Engineer: The target is a glyoxalase-like domain-containing protein from Pseudonocardiaceae.

Target sequence: MATEIQISFDANDPPKLAGFWAQALGYVQQPPPPGFATWEEFAVKNNIPFDSVDDYAAIIDPDGKGPRFLFQRVPDGSCR

Starting nanobody, numbered sequentially along the chain: QVQLVESGGGSVQAGGSLRLSCAASGQTDSIEAMGWFRQAPGKEREGVAALSFGGGNKYYADSVKGRFTVSLDNAKNTVYLQMNSLKPEDTALYYCAALVTVKGPDGSRGSQLYWGQGTQVTVSA

The two are predicted to dock like this:
């Protein structure tokens, strides 16, 4: 089983928060799976609504050593 | 398990300087990065500056590059934001944030984003 550390955060704008911390850590935003050029393309193929694509954002260490961070929108607007 | 306390906010005229401090306490060995965010009335919170604890990487929003400097006192787990050449548009509530890895009681790993209470910066024209 994967040993990757997966972390969830409450965020009002997950892609924006993810981008900020990616630059601070030297991380990159997680690319879509092989076979897709964008997350929007992935969403269409998997019947995921476009307006929910930004409910999550993930950043990864390009060297594979540090933990993955996942940022997740909170439904009630809590910023923690 | 991590507490953040901001200080150094206040009122200053345009062109002035302020230095914000954020002291981290508790399980600070697990901090991966710390940074500063700000929120003006009626606007969304935005990232201002950040640094990594292990890699020496620093980030600045375009709106503050060349005017703001983020730095770390590792011995005190305190991050500073030196703000020079302040403009009225820098007026906001400034928050410190820490991106932390945590270990659950069962040995599992997670992480947490911790926030301070905020410190007000007001820049008069």
């Amino acid at each position: 089983m994967a040993t990757e550390i997966q972390i969830s955060f409450d965020a009002n704008d997950p892609p924006k928060l993810a981008g900020f911390w990616a630059q601070a850590l030297g991380y990159v935003q997680q690319p879509p799976p092989p076979g897709f050029a964008t997350w929007e393309e992935f969403a269409v193929k998997n019947n995921i609504p476009f307006d929910s694509v930004d409910d999550y954002a993930a950043i990864i260490d390009p060297d594979g050593k540090g933990p993955r961070f996942l940022f997740q929108r909170v439904p009630d607007g809590s910023c923690r | 398990q991590v507490q953040l306390v901001e200080s150094g906010g206040g009122s200053v005229q345009a062109g002035g300087s302020l230095r914000l401090s954020c002291a981290a306490s508790g399980q600070t060995d697990s901090i991966e990065a710390m940074g500063w965010f700000r929120q003006a009335p009626g606007k969304e919170r935005e990232g201002v500056a950040a640094l990594s604890f292990g890699g020496g990487n620093k980030y600045y929003a375009d709106s503050v590059k060349g005017r703001f400097t983020v730095s770390l006192d590792n011995a005190k787990n305190t991050v500073y934001l030196q703000m020079n050449s302040l403009k009225p548009e820098d007026t906001a509530l400034y928050y410190c944030a820490a991106l932390v890895t945590v270990k659950g009681p069962d040995g599992s790993r997670g992480s947490q984003l911790y926030w301070g209470q905020g410190t007000q910066v007001t820049v008069s024209a």

Analyst: All structures and binding effects here are computed estimates, and none has been tested experimentally.

Engineer: The nanobody's Y59, in CDR2, rests against target F20 and Q23, and its L99, in CDR3, against target F9, W21 and F69. Would Y59I+L99R tighten or loosen the predicted grip?

Analyst: Loosen it greatly, leaving no reliable pose. Arginine probably buries a charge among aromatic rings, though losing the tyrosine may also matter.

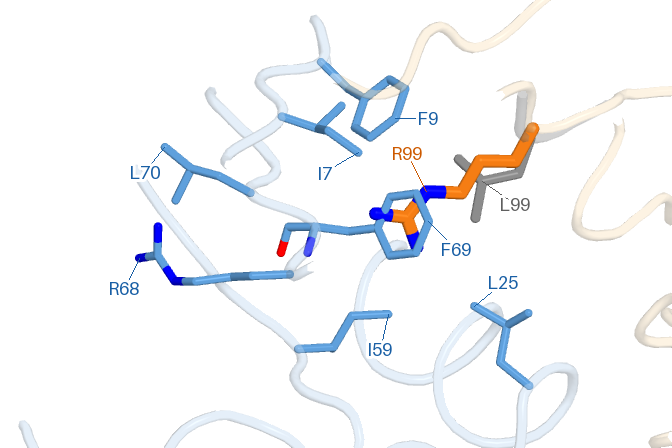
L99R on the earlier design's pose near target F9, L25 and F69, with the old side chain gray, the new one orange and target residues blue. Each close-up shows one of several predicted models, with close polar atoms joined by dashes; some don't hold up in repeat predictions, and the text doesn't count them.

Engineer: A50 in CDR2 touches target F20, and G110 in CDR3 grazes target I7. Your call on A50T+G110L: keep, cut, or indifferent?

Analyst: Cut; predicted binding worsens, and the pose becomes uncertain. Threonine could crowd that phenylalanine, or leucine could restrict the loop.

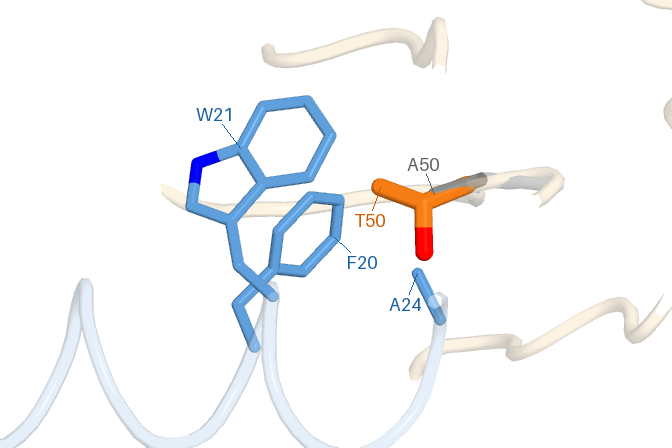
A50T on the earlier design's pose, with target F20, W21 and A24.

Engineer: S52 in CDR2 meets target L25, while L113 in CDR3 lies against target F9 and W21. Does S52Y+L113I lose or gain affinity relative to the current lead?

Analyst: It loses predicted affinity and has no dependable placement. Tyrosine may be too bulky, or isoleucine's earlier branch may fit the rings poorly.

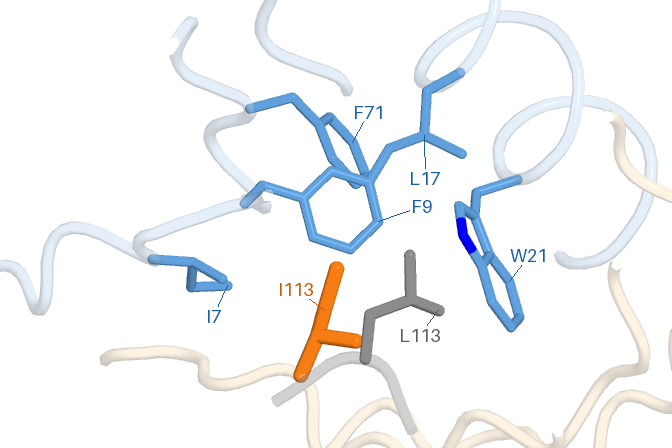
L113I beside target F9, L17 and W21.

Engineer: A33 in CDR1 nestles against target W21 and L25, and T101 in CDR3 brushes target P67. What's the predicted effect of A33K+T101W?

Analyst: Negative, strongly. No clear pose emerges. A long, charged lysine seems ill suited to alanine's hydrophobic niche, but the bulky tryptophan could contribute too.

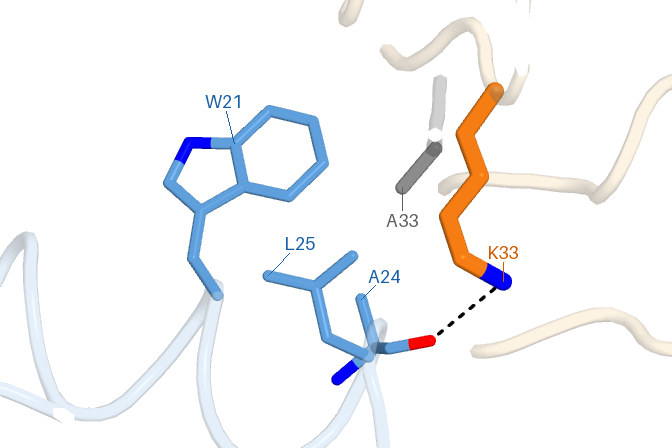
A33K beside target W21, A24 and L25.

Engineer: In CDR3, A97 contacts target W21 and R109 contacts target I5. Would A97I+R109E tighten or loosen the hold?

Analyst: Loosen it, by the prediction, with the new contacts unresolved. Isoleucine may overfill the space by the tryptophan, and glutamate both shortens the side chain and reverses its charge.

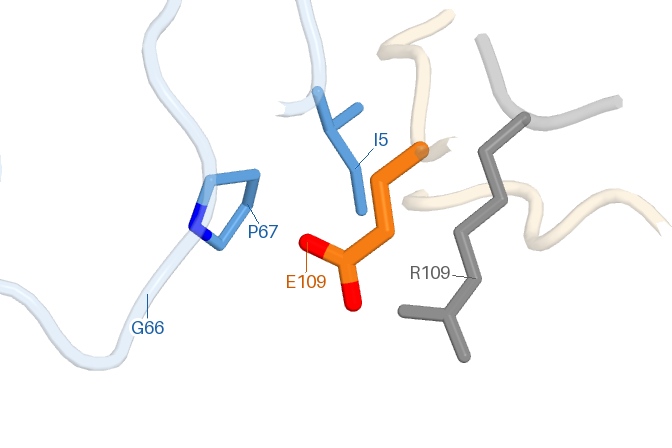
R109E on the earlier design's pose, with target I5, G66 and P67.

Engineer: Again A97 sits against target W21, and G110 just reaches target I7. Keep, cut, or indifferent on A97P+G110S?

Analyst: Cut; modeled binding weakens, without a trustworthy pose. Proline removes a backbone NH and could disturb the strand entering CDR3, although serine's share is unknown.

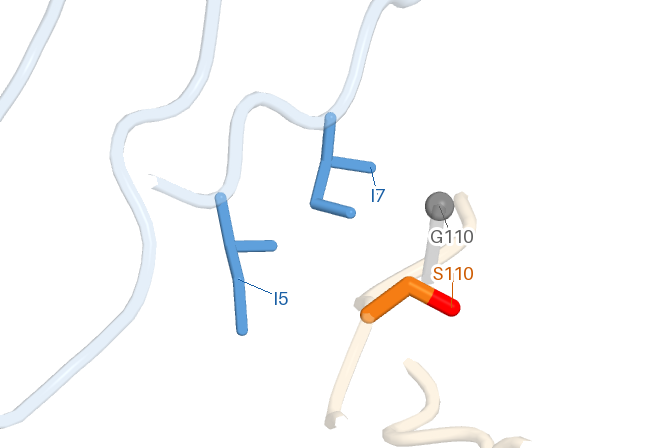
G110S beside target I5 and I7.

Engineer: G35 in CDR1 skims target W21, and R109 leans on target I5. Does G35Y+R109N lose or gain affinity?

Analyst: It loses a great deal of predicted affinity, and the model cannot place it reliably. There may be no room for a ring at position 35, though shortening R109 could also cost packing.

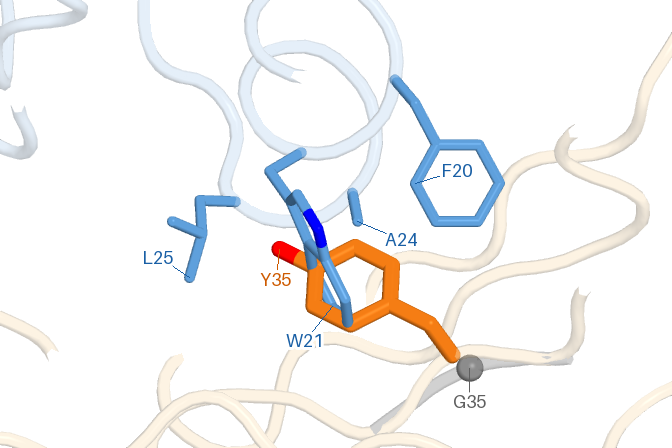
G35Y on the earlier design's pose, with target F20, W21 and L25.

Engineer: N57 in CDR2 makes only glancing contact with target Q23, A24, L25 and G26. What's the effect of N57R?

Analyst: Positive in the prediction, so this variant becomes the current lead. R57 hydrogen-bonds to the backbone of target Q23 and packs along A24, L25 and G26. Its length probably lets it reach the end of that helix, where backbone carbonyls are typically free to accept hydrogen bonds.

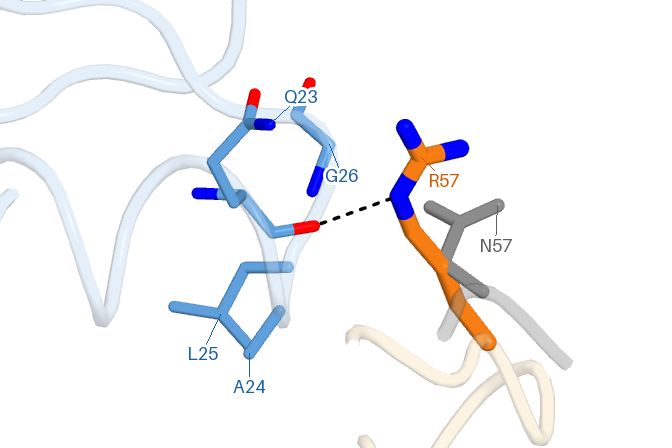
N57R beside target Q23, A24, L25 and G26.

Engineer: With R57 in place, S111 in CDR3 touches target F69. Would S111I tighten or loosen the grip?

Analyst: Loosen the predicted grip, and the pose turns doubtful. A hydrophobic side chain looks attractive beside phenylalanine, but branched isoleucine may hold the loop away from the target.

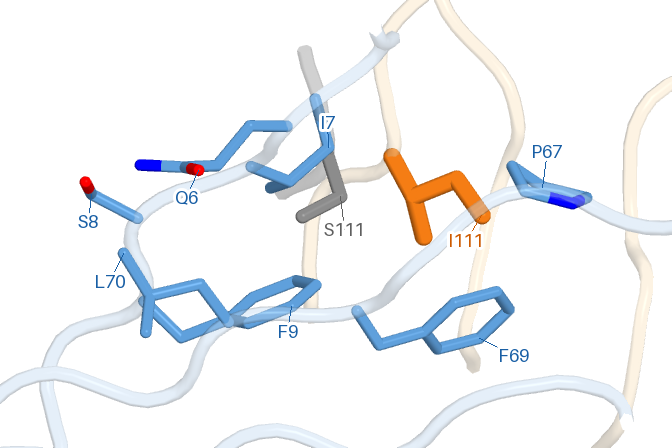
S111I beside target I7, S8, F9 and F69.

Engineer: Y59 covers target F20 and Q23, and L113 now meets target L17 and W21. What's your call on Y59I+L113K?

Analyst: Cut; computed binding worsens, with no settled pose. Lysine brings charge to a hydrophobic patch, and isoleucine lacks tyrosine's broad face. Both variants containing Y59I fare poorly, but neither isolates it.

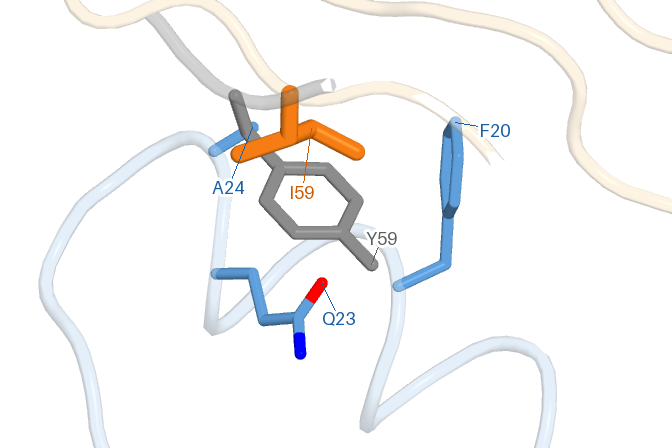
Y59I beside target F20, Q23 and A24.

Engineer: R57 bonds to the backbone of target Q23 and lies along A24 to G26, while L113 contacts target L17 and W21. Does R57M+L113H lose or gain affinity?

Analyst: It is predicted to lose affinity, and its contacts are unclear. Methionine cannot donate arginine's side-chain hydrogen bond, and histidine is more polar than leucine, so either might be responsible.

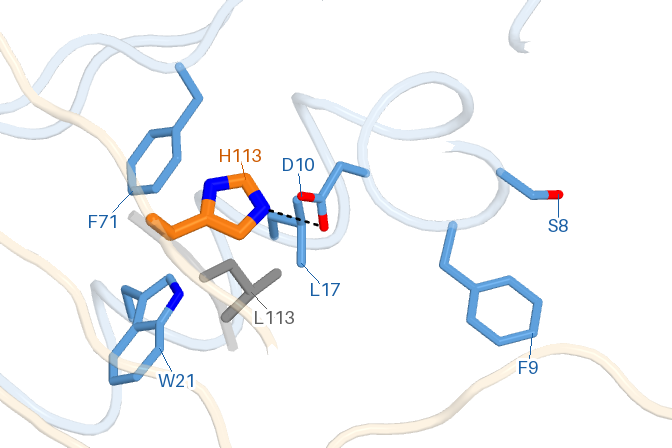
L113H beside target F9, L17 and W21.

Engineer: S52 touches target L25, and L99 sits among target W21, F69 and F71. A verdict on S52E+L99S?

Analyst: Negative, by a wide predicted margin, with no convincing pose. Serine likely leaves a gap among the rings, while glutamate puts charge beside a leucine. Both polar replacements of L99 accompany large losses, though each comes with another substitution.

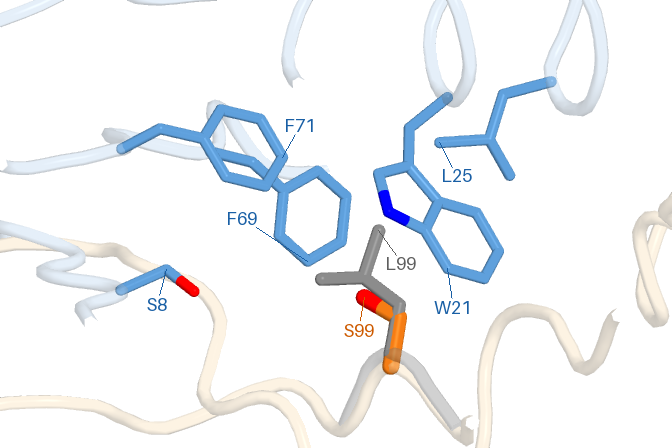
L99S on the earlier design's pose, with target W21, F69 and F71.

Engineer: D29 in CDR1 has no consistent contact with the target. Would D29S tighten or loosen the hold?

Analyst: Neither, likely, so the current lead stands. S29 also stays clear, which probably explains the flat prediction. The nanobody's L99, S111 and L113 pick up contact with target F9, to no evident benefit.

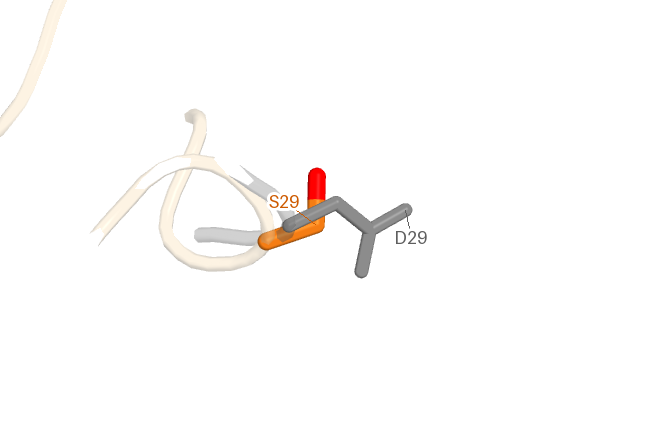
D29S, with no target residue close enough to be drawn.

Engineer: G35 only grazes target W21. Keep, cut, or indifferent on G35E?

Analyst: Cut; predicted binding falls sharply, and no credible pose remains. This substitution stands alone, so the loss belongs to position 35. Together with the tyrosine variant, it suggests that glycine leaves room the target's tryptophan needs, and burying a charge would add to the cost.

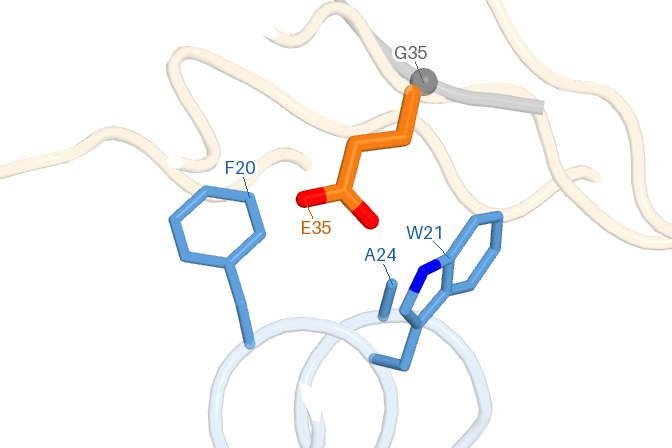
G35E beside target F20, W21 and A24.

Engineer: In the current lead, G110 brushes target I5 and Q6, and S111 rests on target F69. Does G110K+S111G lose or gain affinity?

Analyst: It gains a lot of predicted affinity and becomes the current lead. G111 forms a backbone-to-backbone hydrogen bond with target S8, while K110 only lightly touches target I7 and S8. Dropping the side chain at 111 may let the loop approach that strand, which would also fit the isoleucine result, but neither substitution is tested alone.

The wider interface shifts too. Framework R45 bonds to the backbone of target R80, A50 reaches target A24, and L99 reaches target F9. Meanwhile, E32, S52 and T101 lose their packing against target F69, L25 and P67, respectively.

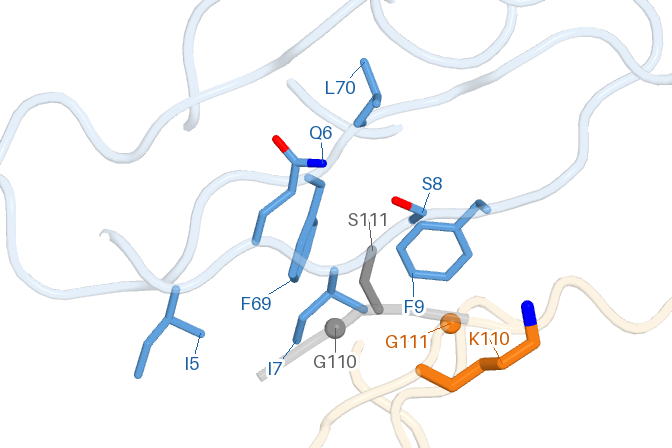
G110K+S111G beside target I7, S8, F9 and F69.

Engineer: T101 now lies against target I7 and F69. What does T101V do to binding?

Analyst: Neutral in the prediction, so threonine stays. Valine touches the same residues and has nearly the same shape, suggesting that the hydroxyl matters little here.

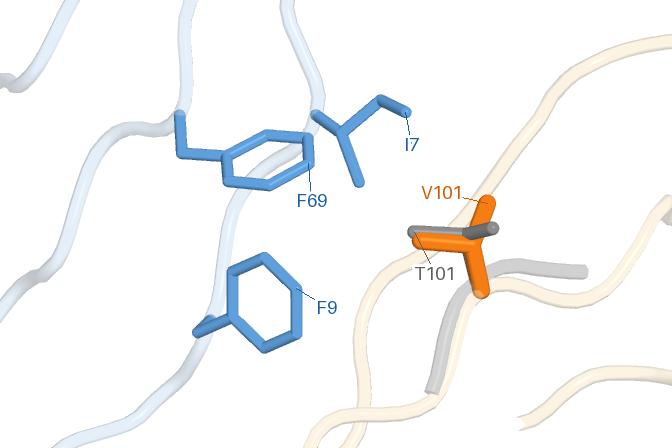
T101V beside target I7, F9 and F69.

Engineer: S52 now only skims target A24 and L25. Would S52N tighten or loosen the grip?

Analyst: Neither, by the prediction, so serine stays. N52 makes the same faint contacts. L99 gains packing on target L25, while R57 loses it on target A24 and L25, and these shifts may offset each other.

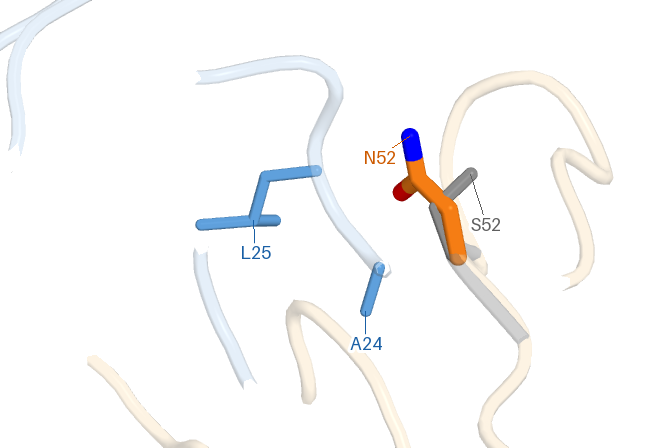
S52N beside target A24 and L25.

Engineer: Which design comes out best overall?

Analyst: The one carrying N57R+G110K+S111G. It is predicted to bind far better than the starting nanobody, with moderate confidence in the modeled interface.

Its sequence: QVQLVESGGGSVQAGGSLRLSCAASGQTDSIEAMGWFRQAPGKEREGVAALSFGGGRKYYADSVKGRFTVSLDNAKNTVYLQMNSLKPEDTALYYCAALVTVKGPDGSRKGQLYWGQGTQVTVSA

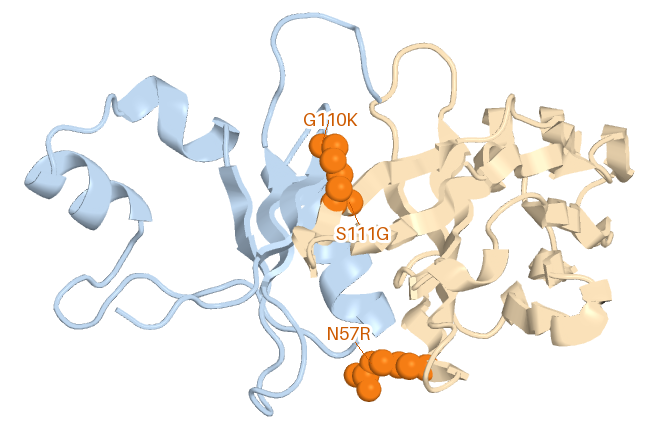
The whole final complex, with the target pale blue, the nanobody pale orange and side chains that differ from the start as orange spheres.

Engineer: What does this target want from a binder?

Analyst: The predictions favor a close hydrophobic fit around the target's F20, W21 and nearby rings. On the nanobody, L99 meets target F9, W21, F69 and F71, while A33, A97 and L113 also contact W21. F37, A50 and Y59 cover target F20. That argues for retaining the leucines and aromatics, with small residues at 33, 35, 50 and 97.

Around that core, they favor hydrogen bonds to the target's backbone: a long donor such as R57 for Q23, and the K110 and G111 pair, whose glycine bonds to S8. Nanobody R109 and T101 pack against target I7. The framework takes part too, with E44 forming a salt bridge to target K16, and R45, W115 and G116 making backbone hydrogen bonds with target R80.

The modeled interface tolerates serine at 29, asparagine at 52 and valine at 101 without improving. The clearest things to avoid are glutamate at 35 and isoleucine at 111. More broadly, the predictions discourage adding charge or bulk within the hydrophobic core, though most of that evidence comes from paired substitutions.